Biochemist: The target is UPF0738 protein Bsph_1225 from Lysinibacillus sphaericus: MRKIYTIETSNFEQDQLHFSLNDNEVNLQLKPAGQLIADSDDFAFIYLLDAGEDYHYLRFPPSSWENLVHILQKKKDPILRINDEAIELINFYDELEMLVYNIEGNYNYGAEFVQTVEQHFKAILAE

The starting antibody Fv is: VH: QVQLVQSGAEVKKPGASVKVSCKASGYTFPSHMMHWVRQAPGQGLEWMGWILAALGITNYAQKVQGRVTMTADTSTSTAYMDLRSLRSDDTAVYYCAREDLRWGLDVWGQGTTVTVSS VL: DIVMTQTPLSLSVTPGQPASISCKSSQSLLLSSGNYYLYWYLQKPGQPPQLLIYEVSNRFSGVPDRFSGSGSGTDFTLKISRVEAEDVGIYYCMQSSYSPPTFGQGTKVEIK

The two are predicted to dock like this:
């Protein structure tokens, strides 16, 4: 079973960001777990989905980070649309904000990852 | 029943390395973060880092940067913490702890005493 | 890093009497969801820490109802309504609202 879903496309609907996936192998009811983590080696943010006995992972590569900046600006959790289901990704905004500020200047994440995050999220981190 | 069973006590000289193991059972090991937390004699708890084996992602405390490596073997459901260039102030009990998304660090290993002395 | 400051650091209690432990964070732990990732642990003598309270006020499974947590913002409290002999140990608060997770210094509770 596929456990990692990479986000490539999005659109706005009613001032809220919608991410879309189509995965024929998803046969479990996925629930938002409310946690976002950073993958500094592969330059991604990872949101956890509760699949019952296991977690599945929603991966946000740098090509999606412009949309993540919009989430922080609009202060609204995004919606995941997968196989005709719509799932609000609870706590996404809070978790992302926490991560971006915790990564800023924190070279424990690795210098290139930190610099990349700082550059993409400059509008959020600047006053 | 979720269990974390750690390797036995170690005595090391300054400059050596130690590798502590934590064998997990009773849950889907790769899918939960495994944290490492240490406690020096008479002191409080100090977070050292975590590993998510499913994705190979680690996060280390800045205080141990460059000296720690956390790994996992999913075939044996075992997490490892390797601490290098040991100093006397690394003398501590080292704990592994599983993270549950609802409850936080809900299951802890029994601890591994590491003593660093000349 | 968020500093978690516990008071008192040591507490000697007559059995059956209440105990109260304060935990203060160096910045607000409030998330926009309204949640706090604030936890309390008990480490009994010779044992690993065990979870008592998750997300400020929720008792973990098997924890007696004499334990209660409360708080908001930067100020959090663990209360034991009637201290028993089995409650002896060191109590830690921990936050994970912000990385890295950080613990308070611990509060040692003893029976006098």

What is the site like?

Structural biologist: Strands carry I37, Y55 and Y57, while a helical stretch presents acidic D94, E95 and E97 beside M98 and N102. Target residues have no prefix, H: and L: mark the antibody's heavy and light chains, and numbering is sequential along each chain. All structures and binding effects here are computed predictions, not laboratory measurements.

Biochemist: What does the first trial, H:L101I/L:S32K/L:S99Y, do?

Structural biologist: It ranks about level with the start, which stays. Neither antibody is placed reliably on the target, so there are no contacts to compare.

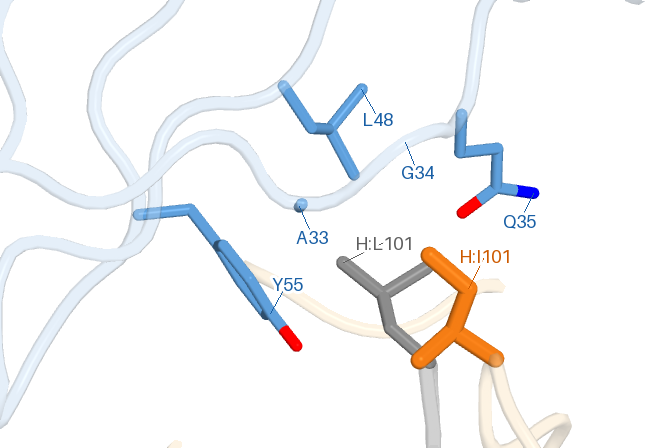
H:L101I near target Q35, L48 and Y55, with the old side chain gray, the new one orange and target residues blue. Dashes in these pictures mark polar contacts in a single prediction; a bond that most other predictions lack is treated as absent in the text.

Biochemist: And L:L31R/L:S33N, in CDR-L1?

Structural biologist: That ranks higher and becomes the best design so far. A defined interface appears, with L:R31 forming salt bridges to D94 and E95 and L:N33 resting against N91. Arginine plausibly suits this acidic patch better than leucine, though the mutations share the credit.

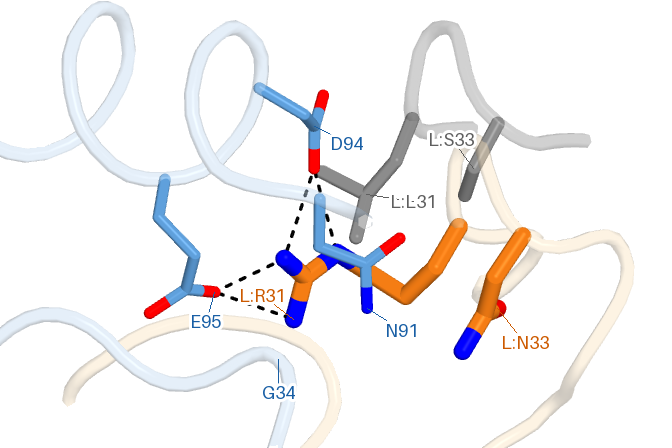
L:L31R/L:S33N with target N91, D94 and E95.

Biochemist: What about H:T28M/H:A54F?

Structural biologist: It is expected to be a far weaker binder and is dropped. H:T28 in CDR-H1 lies against D54, and H:A54 in CDR-H2 grazes Y57. With both enlarged, the placement becomes uncertain, perhaps through crowding.

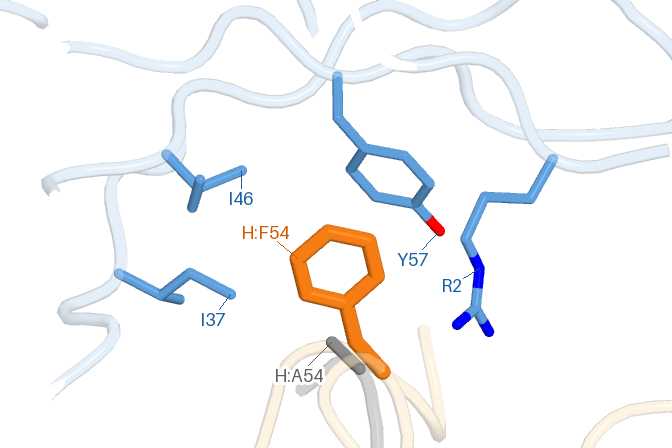
H:A54F near target R2, I37 and Y57, with the old binder overlaid on the new pose.

Biochemist: How does H:T28N/L:R31L fare?

Structural biologist: Far lower in rank, so it is discarded. No dependable arrangement remains. Leucine cannot make arginine's salt bridges to D94 and E95, a likely cause, although the change beside D54 may contribute.

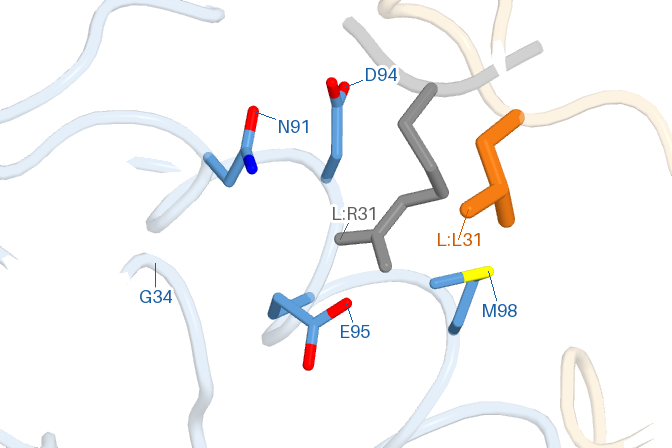
L:R31L with target D94, E95 and M98.

Biochemist: And H:S31N/H:W50Y?

Structural biologist: The pair is expected to hurt and is left behind. H:S31 hydrogen-bonds to D54 and H:W50 packs against I37, whereas the mutant has no clear docking. A smaller ring may cover I37 less well, or asparagine may fit poorly.

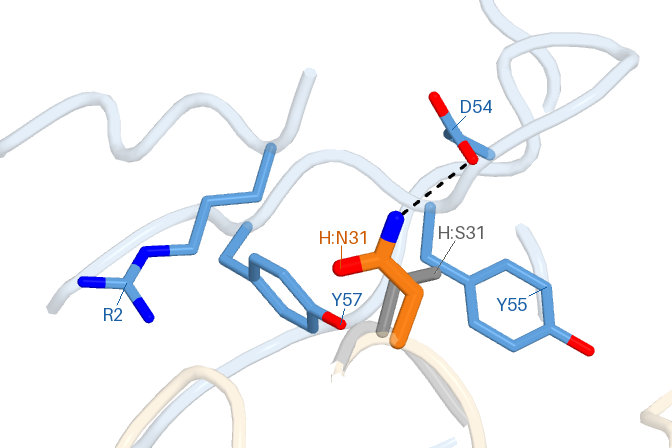
H:S31N with target R2, D54, Y55 and Y57.

Biochemist: What happens with H:L52I/L:S99N?

Structural biologist: The rank hardly moves, and neither is kept. Packing at H:52 shifts from Y57 to I37. In CDR-L3, L:S99 only brushes M98 and N102, while asparagine makes backbone hydrogen bonds with N102 and N106 and meets Y109. Losses elsewhere, including H:L55 against I4, may offset this.

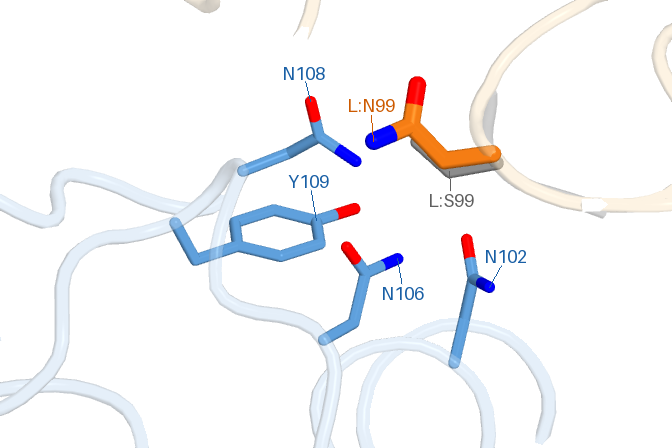
L:S99N near target N102, N106 and Y109, with the old binder overlaid on the new pose.

Biochemist: And H:S31L/H:L52F?

Structural biologist: That ranks much lower and is set aside, its position on the target unresolved. Leucine lacks serine's hydroxyl for bonding to D54, and phenylalanine may be too bulky where H:L52 meets Y57.

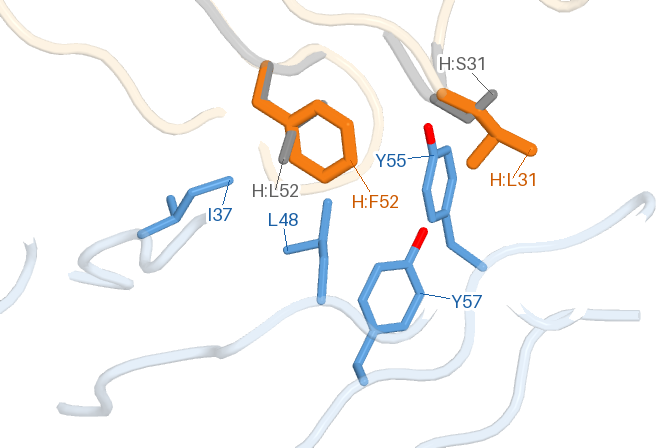
H:S31L/H:L52F near target I37, Y55 and Y57, with the old binder overlaid on the new pose.

Biochemist: What of H:L101I/L:R31K?

Structural biologist: A much weaker binder is expected, so both are rejected. H:L101 packs against A33 and Y55, and L:R31 pairs with D94 and E95, but the mutant cannot be placed reliably. Lysine keeps the charge, so arginine's broad hydrogen-bonding head, leucine's shape, or both may matter.

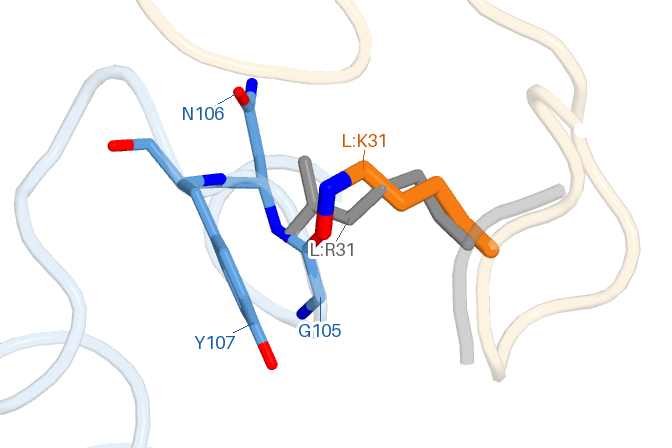
L:R31K near target G105, N106 and Y107, with the old binder overlaid on the new pose.

Biochemist: How about H:D100K/L:S99Y?

Structural biologist: It ranks far higher, and both carry forward. In CDR-H3, H:D100 has no steady contact, whereas H:K100 makes a backbone hydrogen bond with Y55. L:Y99 packs against M98 and N102, which serine scarcely reaches. H:R102 gains contact with Q35 and a salt bridge to E95, although H:L101 leaves A33 and Y55. Added positive charge facing an acidic target and fuller helix packing could both contribute.

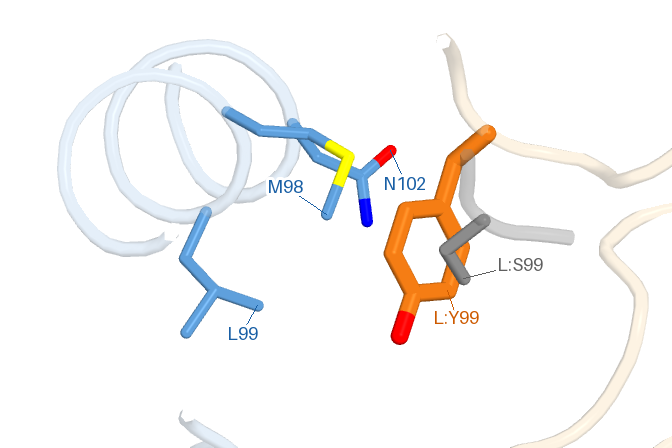
L:S99Y with target M98, L99 and N102.

Biochemist: And H:G104L/L:V56E?

Structural biologist: Together they are expected to help, and they join the best design so far. Neither position, in CDR-H3 and CDR-L2 respectively, steadily touches the target before or after, so contacts do not explain the gain.

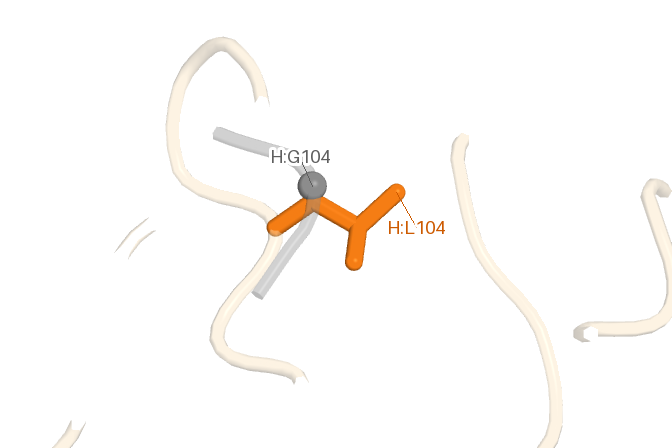
H:G104L, with no target residue close enough to draw.

Biochemist: What does L:S32A/L:S97F do?

Structural biologist: It is roughly a tie and is not adopted. Alanine gives up serine's hydrogen bonds with D94. Phenylalanine turns a glancing contact with M98 into packing and adds a backbone hydrogen bond with N102. The effects may cancel.

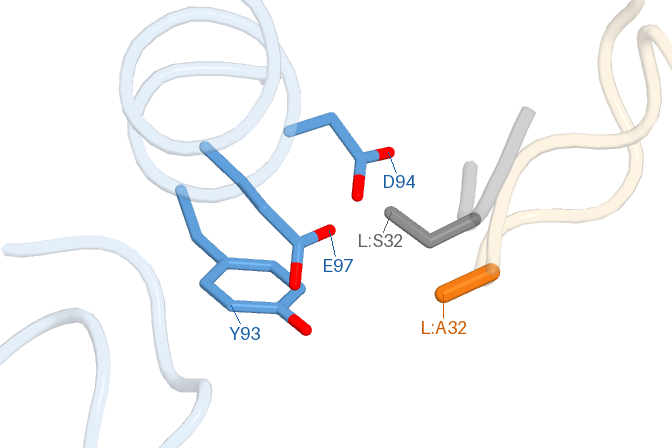
L:S32A with target Y93, D94 and E97.

Biochemist: And H:T28P/H:R102Y/L:Y99E?

Structural biologist: This trial ranks far lower, and nothing is retained. Proline loses the hydrogen bond that H:T28 now makes to the E53 backbone. H:Y102 still meets Q35 but replaces the E95 salt bridge with a hydrogen bond. L:E99 bonds to Y109 but abandons M98. Shifting charge toward negative near an acidic helix probably costs something, though no mutation is isolated.

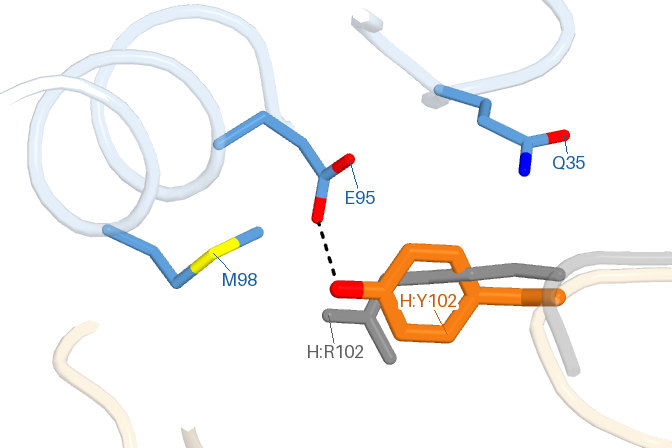
H:R102Y with target Q35, E95 and M98.

Biochemist: What about H:S31D/L:S32T/L:Y99L?

Structural biologist: It is expected to be a stronger binder and becomes the best design so far. Where H:S31 bonds only to D54, H:D31 forms a salt bridge with R2 and hydrogen bonds with Y57 and the Y55 backbone, so an acid seems to suit this locally basic spot. L:T32 preserves the D94 bonds and adds packing against Y93. L:L99 keeps M98 and N102 covered and adds a backbone hydrogen bond with N102. Any of these could account for the gain.

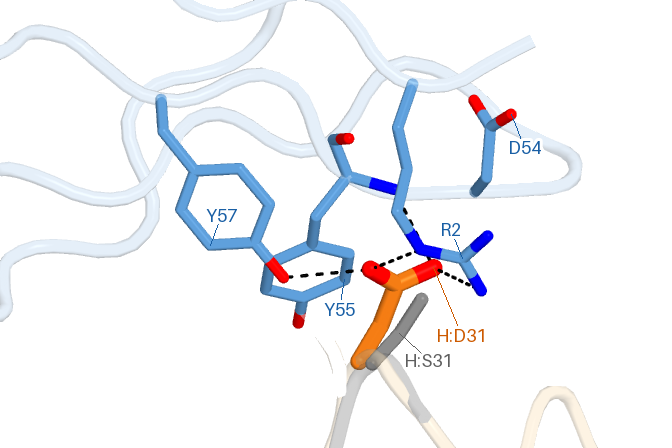
H:S31D with target R2, D54, Y55 and Y57.

Biochemist: And H:R102K/L:N33S?

Structural biologist: Little change is expected, so the design stays as it is. Lysine holds Q35, adding a backbone hydrogen bond, but loses arginine's packing against E95. The hydrogen bond from L:33 moves from N91 to D94. Elsewhere, salt bridges to R2 and E97 disappear while CDR-H2 gains contacts with R2, possibly compensating.

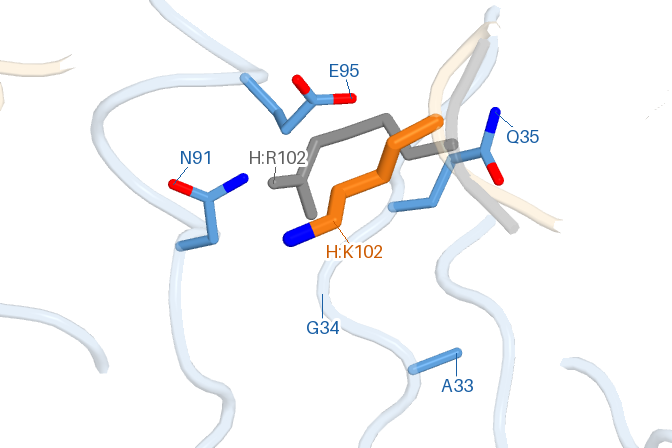
H:R102K with target Q35, N91 and E95.

Biochemist: How does H:T28N/H:H32I/L:N33K compare?

Structural biologist: It ranks lower and is dropped. H:N28 retains the bond to the E53 backbone, and H:I32 meets Y55 more fully than histidine does. L:K33 trades N91 and D94 for a salt bridge with D77. That trade, lost CDR-H2 packing against I46, or H:D31 approaching the like-charged D54 may outweigh the gains.

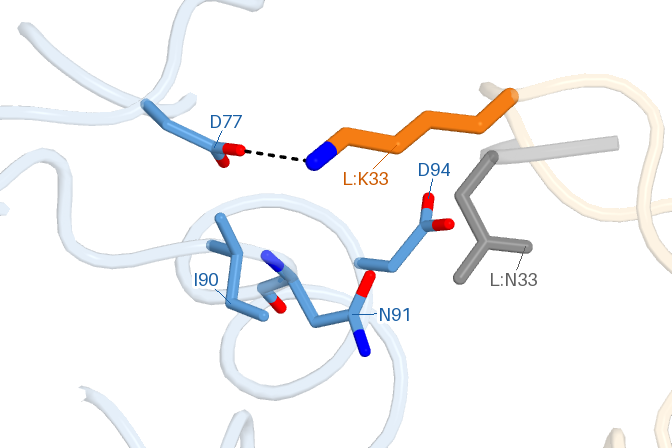
L:N33K with target D77, N91 and D94.

Biochemist: Which design is best overall?

Structural biologist: The one carrying H:S31D/H:D100K/H:G104L and L:L31R/L:S32T/L:S33N/L:V56E/L:S99L, which ranks far above the start and has a confidently predicted interface: VH: QVQLVQSGAEVKKPGASVKVSCKASGYTFPDHMMHWVRQAPGQGLEWMGWILAALGITNYAQKVQGRVTMTADTSTSTAYMDLRSLRSDDTAVYYCAREKLRWLLDVWGQGTTVTVSS VL: DIVMTQTPLSLSVTPGQPASISCKSSQSLLRTNGNYYLYWYLQKPGQPPQLLIYEESNRFSGVPDRFSGSGSGTDFTLKISRVEAEDVGIYYCMQSSYLPPTFGQGTKVEIK

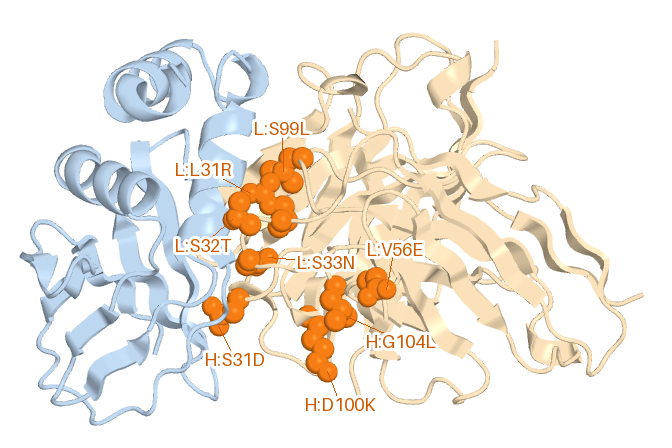
The final complex, with the target pale blue, the binder pale orange and side chains that differ from the start as orange spheres.

Biochemist: So what does this target want from a binder?

Structural biologist: Along the acidic helix, the predictions favor arginine at L:31 for D94 and E97, a small hydroxyl side chain at L:32 for D94, and a small polar one at L:33. They favor leucine or tyrosine at L:99 against M98 and N102, and a basic residue at H:102 near Q35 and E95.

Across the strands, they favor hydrophobic packing from H:W50 on I37 and H:L55 on I4, I46 and Y57, flanked by aspartate at H:31 for R2 and a hydrogen-bond donor at H:28 for E53. H:K100, H:L104 and L:E56 come with improved designs but make no steady contact in the final one.

The predictions argue against replacing L:R31, even with lysine, putting phenylalanine at H:52 or H:54, or making the helix-facing side more negative. Each of these lessons is inferred from mutations made in combination.